# Mutating an antibody Fv against a RelE/ParE family toxin

The target was a type II toxin-antitoxin system RelE/ParE family toxin from Geminocystis.

Target sequence: MSLLIRVSTKASQDLEDLFNYLARENESIAFKFFDSSRETIALLAKMPNLGKSCQIANPKLKGLRQYRFKGFNKFLVFYFVSDNLLIIVRVLQGNRDIETILNKE

Starting Fv, numbered sequentially along each chain: VH: EVQLVESGGGLVQPGGSLRLSCAASGYSFYFADLNWVRQAPGKGLEWVGDINMLFGIENYNQNFKDRFTISRDKSKNTAYLQMNSLRAEDTAVYYCARLPVYYSGKPGSSYWGQGTLVTVSS VL: DIQMTQSPSSLSASVGDRVTITCRASESIFDFDDSDFNWFQQKPGKAPKLLIYSASSLASGVPSRFSGSGSGTDFTLTISSLQPEDFATYYCHQKDILGSAFGQGTKVEIK

This is the structural model for those sequences.
């Protein structure tokens, strides 16, 4: 059974920012990221335990997992499951200060 | 240069159906939630529902869930509002909108179409 | 569904007055905070315009006499010195992961 996908405002904005960043360099690569975004998140809706558990101090993010985008190993999707929902919380580059960024939530 | 254009409004009889379109310019809306918001004459804003353009995920104001359906055609960067079993109280200007949009390092913005009038009258 | 209660429904004021509008919003039903609270201005015959996003941040091109405050369920829009162009209807707005809602509006009229 596949979870229903919900994308937070911040995650939607993260995806758009990363797409636009990639498009400045190479539009073909940006559209591959667009496709990877749909495929990766659809996979997680079917298999939500594929992602690695996150150790984050923010109690609002208990159960948070991370997963690398297919074909874009530098980019991580952060998500958790609530009821029958797969909730996409953020999309971040893996060399960022992930703990600091997520604890501002 | 960012534009949202509604179309498809008009006069329809009670019990009838009407399909509204919202055409968005530019690929910056590929990841957007596109919203339908209506305003009856002399009344306030009422959120109808939204759709995520990337995944086609729909959310509805529960008052409309039985009669209204939101969809999109990602190849045309267009969202639709299918309205069925229309009533006189559905007479309103219908807007499509991208509500607050945050870009990294820039102030938030919103984008609204000009609106399209739907009149439900015998 | 998100529930919004905006107060007052209308007010009369003079140029130069300080105006305060309040809004009570429902709490999000999810554990993470994806609630986003905003204020919009609408003039007759025009589409709404964003004033405040994220409760207190000024939107692009909005004069500094507008300010927003509040958190949780109680939010306030303040116009520190009302100008002729500020006579309009103001709406609070909240979005979460499942949808959004507007307040019923506050009409600010010239006294």
């Amino acid at each position: 059974m596949s979870l229903l996908i919900r994308v937070s405002t911040k995650a939607s904005q993260d995806l758009e920012d990363l797409f636009n960043y990639l498009a400045r360099e190479n539009e073909s690569i940006a559209f591959k990221f667009f496709d990877s975004s749909r495929e990766t998140i659809a996979l997680l809706a079917k298999m939500p335990n594929l992602g690695k558990s996150c150790q984050i101090a923010n109690p609002k993010l208990k159960g948070l997992r991370q997963y690398r985008f297919k074909g874009f190993n530098k980019f991580l999707v952060f998500y958790f499951v609530s009821d029958n929902l797969l909730i996409i919380v953020r999309v971040l580059q893996g060399n960022r200060d992930i703990e600091t960024i997520l604890n501002k939530e | 240069e960012v534009q949202l254009v509604e179309s498809g409004g008009g006069l329809v009889q009670p019990g009838g159906s009407l399909r509204l379109s919202c055409a968005a310019s530019g690929y910056s809306f590929y990841f957007a939630d596109l919203n339908w918001v209506r305003q009856a004459p002399g009344k306030g804003l009422e959120w109808v529902g939204d759709i995520n353009m990337l995944f086609g995920i729909e959310n509805y104001n529960q008052n409309f869930k039985d009669r209204f359906t939101i969809s999109r055609d990602k190849s045309k960067n267009t969202a639709y509002l299918q309205m069925n079993s229309l009533r006189a109280e559905d007479t309103a200007v219908y807007y499509c909108a991208r509500l607050p949009v945050y870009y990294s390092g820039k102030p938030g913005s919103s984008y609204w179409g000009q609106g399209t009038l739907v009149t439900v009258s015998s | 569904d998100i529930q919004m209660t905006q107060s007052p429904s209308s007010l009369s004021a003079s140029v130069g007055d300080r105006v305060t509008i309040t809004c009570r919003a429902s709490e999000s039903i999810f554990d993470f905070d994806d609630s986003d609270f905003n204020w919009f201005q609408q003039k007759p015959g025009k589409a709404p315009k964003l004033l405040i996003y994220s409760a207190s941040s000024l939107a692009s091109g909005v004069p500094s006499r507008f300010s927003g405050s509040g958190s949780g369920t109680d939010f306030t829009l303040t116009i520190s010195s009302l100008q002729p162009e500020d006579f309009a209807t103001y709406y609070c707005h909240q979005k979460d992961i499942l949808g959004s809602a507007f307040g019923q509006g506050t009409k600010v009229e010239i006294k």

All structures and rankings here are predictions, and none was checked by experiment.

## Candidate 1

VH Y27→W + L54→R + F55→Y + VL F32→A ranked far lower than the start, which remained the working design. Originally, VH Y27 lay against target F19, VH L54 and F55 covered the patch around target F34, R38 and I41, and VL F32 met target F80 and I87. Arginine near target R38 could be repulsive, and alanine gives up a ring, but the mutant had no reliable pose to inspect.

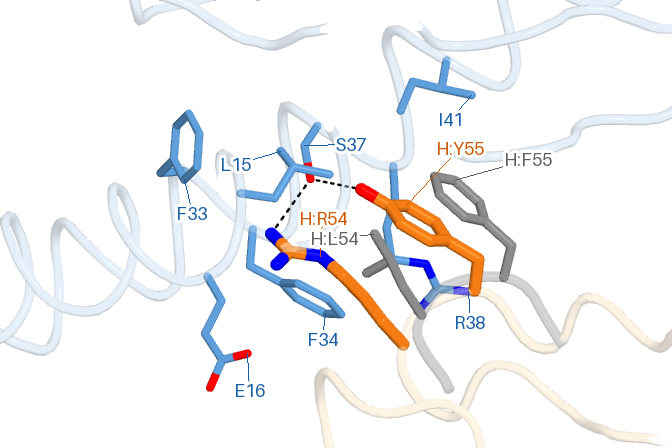
VH F55→Y + L54→R near target F34, R38 and I41, with old side chains gray, new ones orange and target residues blue. The close-ups each come from a single predicted structure, whose polar contacts are dashed; the text counts only contacts that most of the models share.

## Candidate 2

VH F31→Y + F55→R also ranked far lower. In CDR-H1, tyrosine kept the phenylalanine's contacts with target L15, E16, F19 and F34 and added a hydrogen bond to S37. VH R55, however, only grazed the surface where phenylalanine had engaged target V7, R38 and I41. A positive charge probably suited that patch poorly.

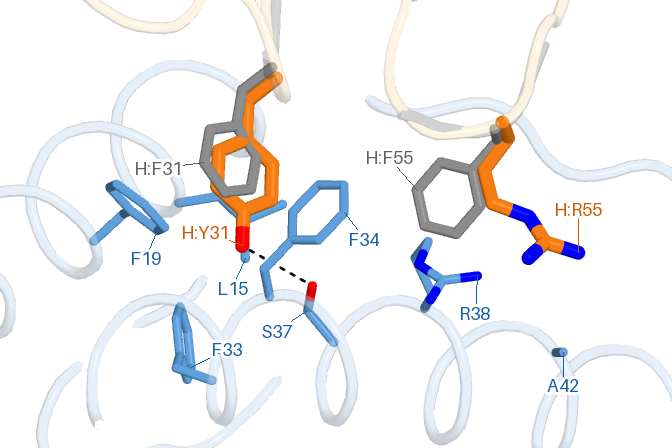
VH F31→Y + F55→R beside target L15, F19, F34, S37 and R38.

## Candidate 3

With VH Y103→E + VL I97→L, the ranking was essentially unchanged, and neither mutation was kept. In CDR-H3, glutamate lost the tyrosine's packing and hydrogen bond with target E16. In CDR-L3, leucine retained target R6 and S8 and reached I87, so a gain may have offset a loss.

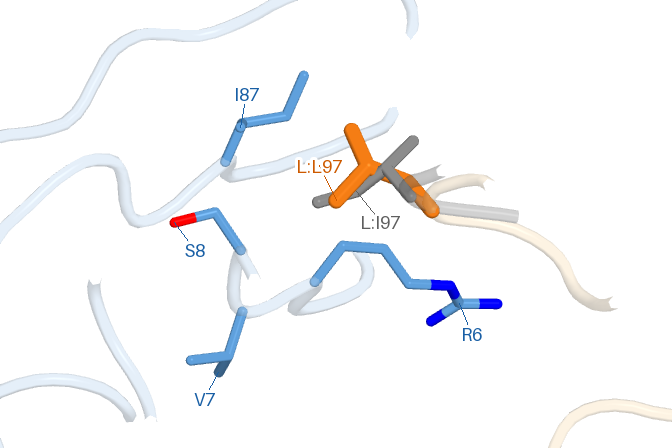
VL I97→L with target R6, S8 and I87.

## Candidate 4

VH L54→Q + VL K95→L ranked about level and was set aside. Glutamine still met target F34 but no longer R38, while VL L95 settled against target T9, which lysine had only brushed. The pose shifted, making hydrogen bonds to target S12 and Q13 but losing contacts with F19, E16 and L85.

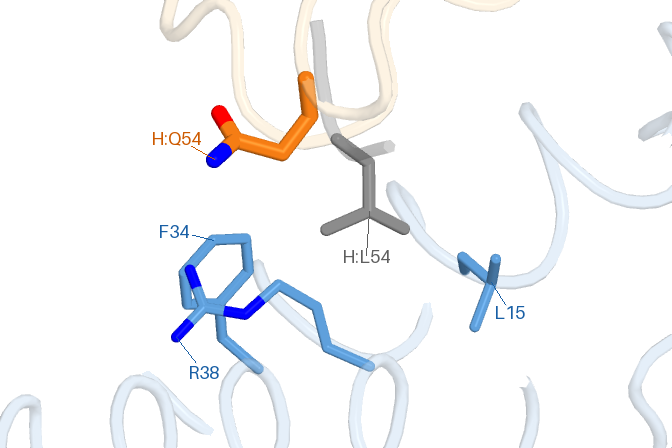
VH L54→Q near target L15, F34 and R38.

## Candidate 5

VH N52→L + VL D33→L ranked higher and became the working design. In CDR-H2, leucine rested against target V7, a nonpolar side chain that asparagine had scarcely reached. VL L33 gave up a salt bridge to target K60 and found no stable partner. The V7 contact seemed the likelier benefit, although the mutations were never separated.

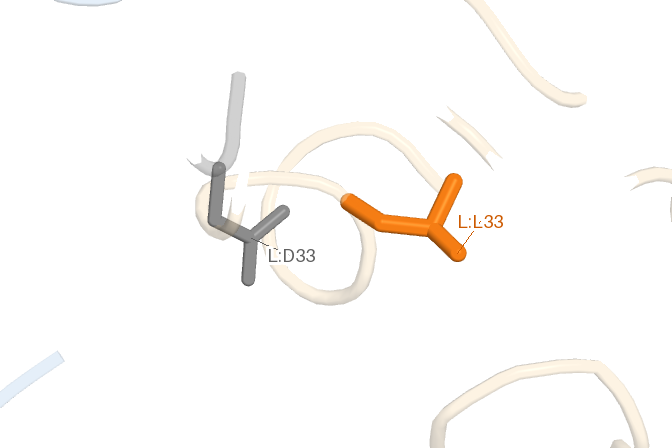
VL D33→L, with the old binder laid onto the new pose and no target residue close enough to draw.

## Candidate 6

VH Y30→W + V101→S + VL F30→M + I97→W ranked lower. Neither tryptophan gained from its size: VH W30 kept target F34 but lost F31, and VL W97 kept target I87 but lost R6 and S8. VL M30 let go of target I87, and VH S101 of target Q13. The pose moved, breaking the salt bridge from VH R98 to target E16.

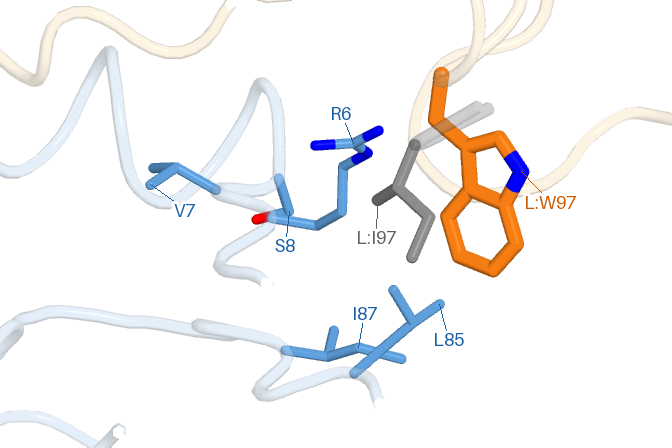
VL I97→W near target R6, S8 and I87.

## Candidate 7

VH P100→V + VL F30→Y + I97→L + L98→F ranked higher, and all four were carried forward. In CDR-L1, tyrosine preserved the contact with target I87 and added a hydrogen bond to S82. VL F98 lay against target R6 and L85, which leucine had only skimmed. VL L97 held target S8 and I87 but lost R6, and VH 100 remained peripheral. Fuller coverage of the target's strands plausibly explained the gain.

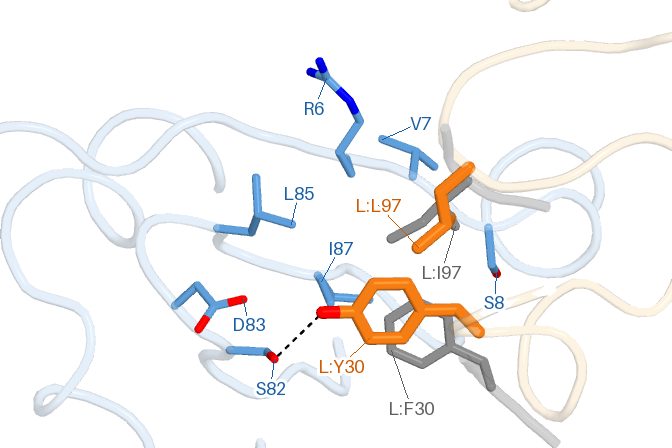
VL I97→L + F30→Y beside target S8, S82, L85 and I87.

## Candidate 8

The ranking fell far lower with VH L52→F + F55→G + Y103→E + VL D34→E. Glycine abandoned target V7, R38 and I41, probably the main cost. VH F52 added target S12 to its V7 contact, and VH E103 traded target E16 for a salt bridge to R24, but these did not compensate. VL 34 lacked a stable partner before and after.

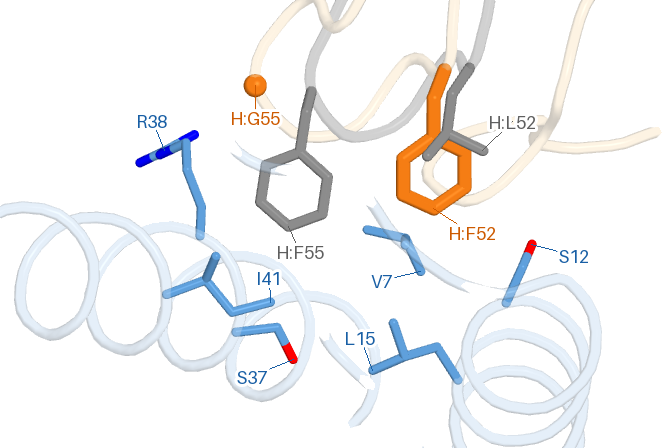
VH F55→G + L52→F near target V7, S12, R38 and I41.

## Candidate 9

VH F31→K + VL L33→W + D34→L + L97→I left the ranking about the same and was not adopted. Lysine, with its long aliphatic stem, still met target E16, F19 and F34, and gained a hydrogen bond to N20 while losing S12 and L15. VL W33 lost the leucine's contact with target V89, but VL L34 picked up target F80 and I87, and VL I97 regained target R6.

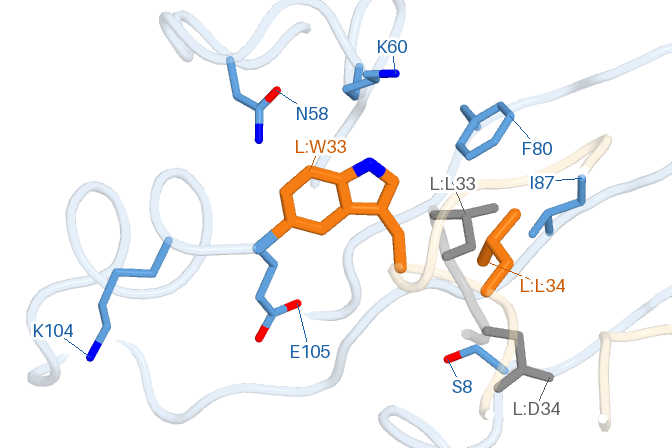
VL L33→W + D34→L near target K60, F80 and I87.

## Candidate 10

VH S28→H + VL Y30→M ranked lower. Histidine reached target F19, whereas serine had only grazed E16. Methionine lost the tyrosine's hold on target S82 and I87, including the hydrogen bond. As in candidate 6, this flexible side chain failed to take over the ring's contacts.

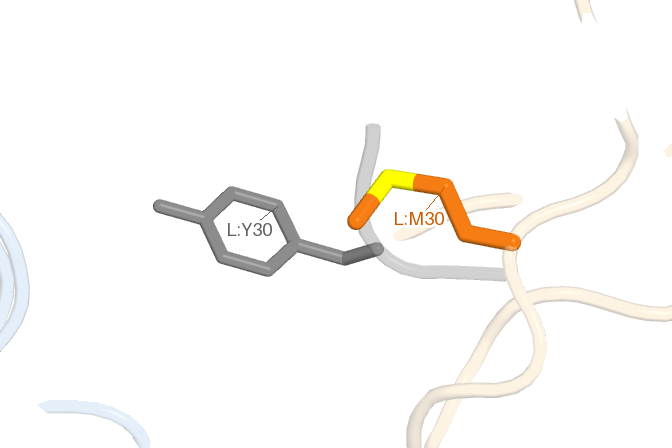
VL Y30→M, with the old binder superimposed on the new pose and no target residue near enough to show.

## Candidate 11

VH S28→T + V101→P ranked alongside the working design, which was retained. Neither position offered much contact before or after, with proline just brushing target Q13. Elsewhere, a hydrogen bond to target R6 appeared and one to D17 vanished.

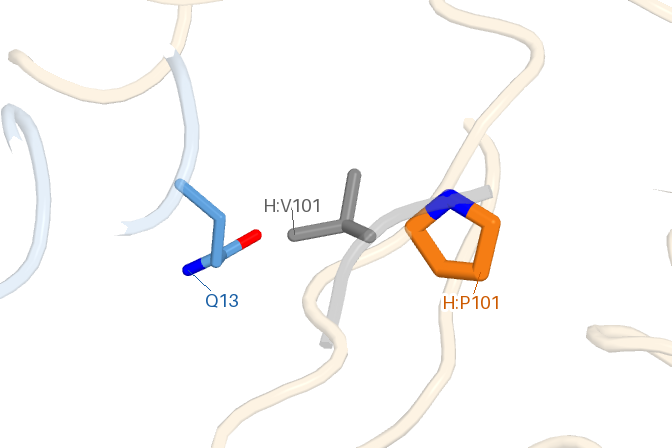
VH V101→P beside target Q13.

## Candidate 12

VH Y30→S + L52→Y + S104→R + VL Y30→E ranked lower. VH S30 lost target F19 and F31, keeping only F34. VH R104 gave up a backbone hydrogen bond to target D17 and approached the like-charged target R96. VL E30 exchanged target S82 and I87 for a backbone hydrogen bond to K60. These losses apparently outweighed the reach of VH Y52 to target S12.

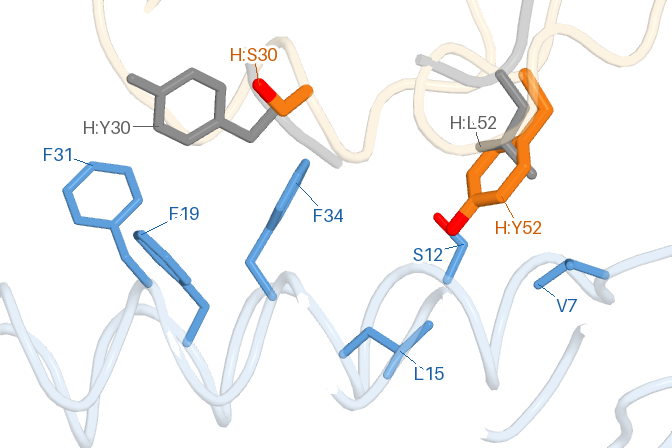
VH L52→Y + Y30→S near target V7, S12, F19, F31 and F34.

## Candidate 13

VH F55→L + V101→S ranked higher and became the working design. Leucine kept target R38 and I41 while releasing V7, and position 101 had no lasting contact as either residue. Elsewhere, VH N59 hydrogen-bonded to target R6, VH Y102 met target T9 and VH Y103 reached target N20. The smaller side chain may have let the loops settle, but the direct contacts did not explain the gain.

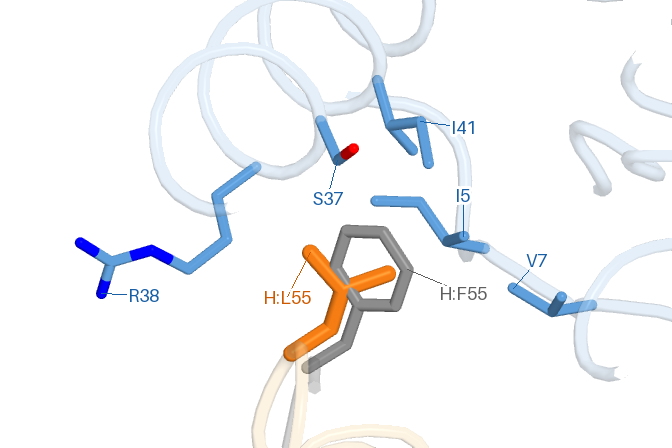
VH F55→L beside target V7, R38 and I41.

## Candidate 14

VH S28→D + VL F98→L ranked lower. Aspartate made no stable contact where serine had brushed the acidic target E16. VL L98 kept target R6 but lost L85, and neighbouring VL L97 lost target S8. This suggested that the phenylalanine ring helped to span the site.

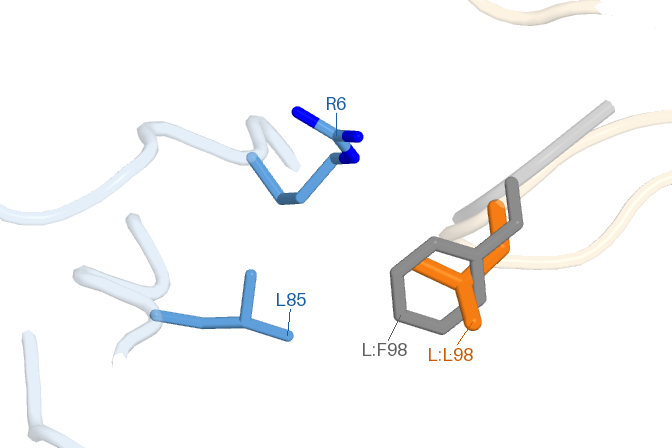
VL F98→L with target R6 and L85.

## Candidate 15

Trimming two side chains, VH Y103→S + VL L97→V, ranked lower. Serine made a backbone hydrogen bond to target Q13 but vacated E16, D17 and N20. Valine, apparently too short, lost the leucine's packing with target S8 and I87 and its backbone hydrogen bond to R6.

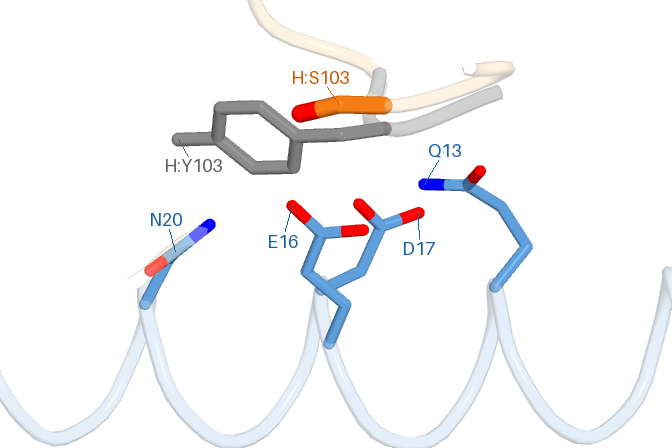
VH Y103→S near target Q13, E16, D17 and N20.

## Candidate 16

VH L55→I + S104→E ranked lower as well. Isoleucine, branched nearer the backbone, kept target R38 but missed I41. Glutamate replaced the serine's hydrogen bonds to target D17 with a probably repulsive pairing of acids, and VH Y103 also lost contact with that residue.

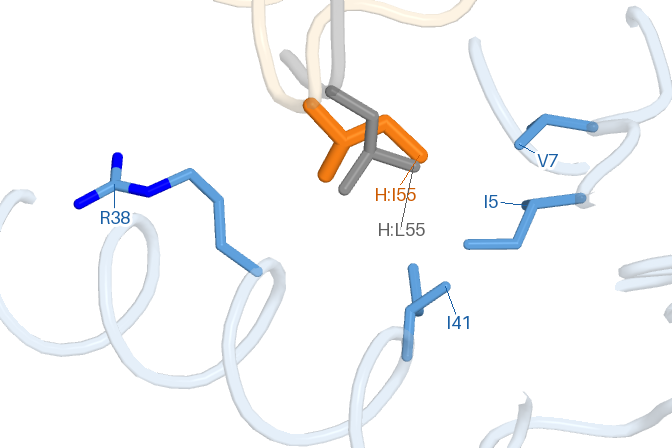
VH L55→I beside target R38 and I41.

## Candidate 17

VH Y30→V + F31→W + Y102→W + Y103→H ranked lower. VH W31 extended to target F33 and S37, while VH W102 hydrogen-bonded to target Q13 but left T9. VH V30 lost target F19 and F31, and VH H103 lost target D17 and N20. The larger rings apparently could not make up for the smaller neighbours.

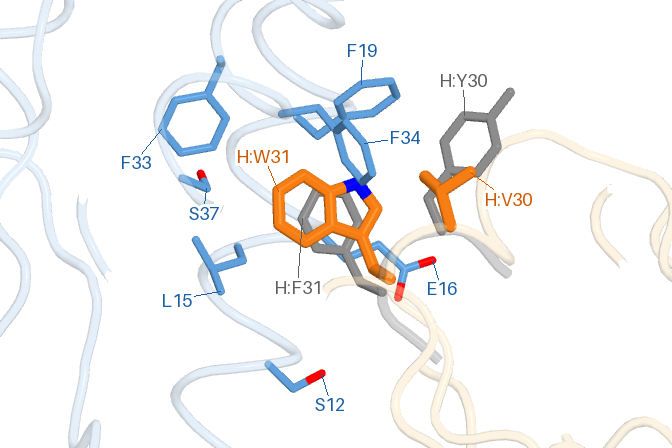
VH F31→W + Y30→V near target L15, F19, F33, F34 and S37.

## Candidate 18

VH F31→L + Y103→Q + S104→H + VL F98→Q ranked far lower. VH L31 no longer reached target L15, VH Q103 and H104 lost the packing and hydrogen bonds around target E16, D17 and N20, and VL Q98 released target R6 and L85. With losses on both chains, no single mutation could be blamed.

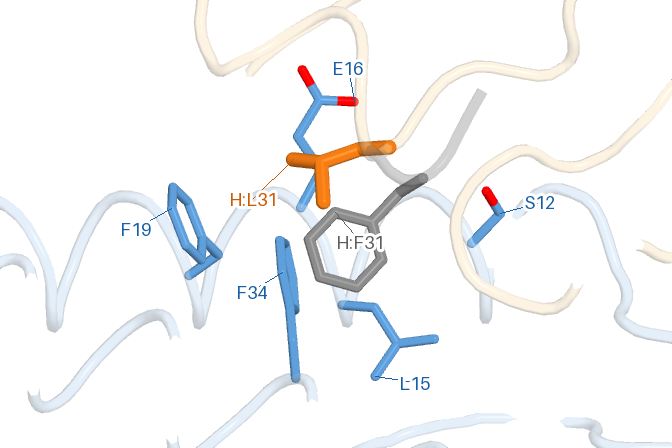
VH F31→L beside target L15, E16, F19 and F34.

## What the predictions favor

Candidate 13 was the best overall, ranking far higher than the start with a confidently predicted interface. It carried VH N52→L + F55→L + P100→V + V101→S and VL F30→Y + D33→L + I97→L + L98→F.

Final sequence: VH: EVQLVESGGGLVQPGGSLRLSCAASGYSFYFADLNWVRQAPGKGLEWVGDILMLLGIENYNQNFKDRFTISRDKSKNTAYLQMNSLRAEDTAVYYCARLVSYYSGKPGSSYWGQGTLVTVSS VL: DIQMTQSPSSLSASVGDRVTITCRASESIYDFLDSDFNWFQQKPGKAPKLLIYSASSLASGVPSRFSGSGSGTDFTLTISSLQPEDFATYYCHQKDLFGSAFGQGTKVEIK

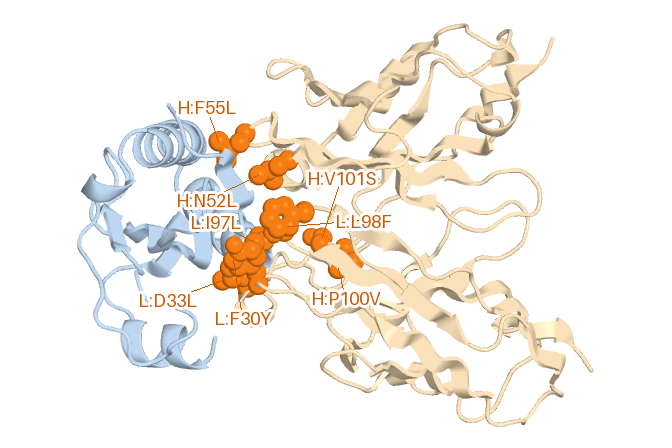
The final complex, with the target pale blue, the binder pale orange and side chains that differ from the start as orange spheres.

Because mutations always came in groups, these preferences are inferred. On the target's helices, the predictions favored aromatic VH Y27, Y30 and F31 over the patch formed by target L15, F19, F31 and F34, although lysine at VH 31 appeared in a level candidate. Leucines at VH 52, 54 and 55 suited the surface spanning target V7, F34, R38 and I41. The polar stretch from target Q13 to N20 took VH Y102 and Y103, a salt bridge from VH R98 to target E16, and a small hydrogen-bonding VH S104 beside target D17.

On the target's strands, the predictions favored VL Y30 against target S82 and I87, VL F32 and L33 against target F80, leucine or isoleucine at VL 97, and VL F98 across target R6 and L85.

The changes to avoid were arginine near target R38, bulky or charged residues at VH 104, glycine at VH 55, tryptophan or valine at VL 97, and loss of the tyrosine at position 30 of either chain.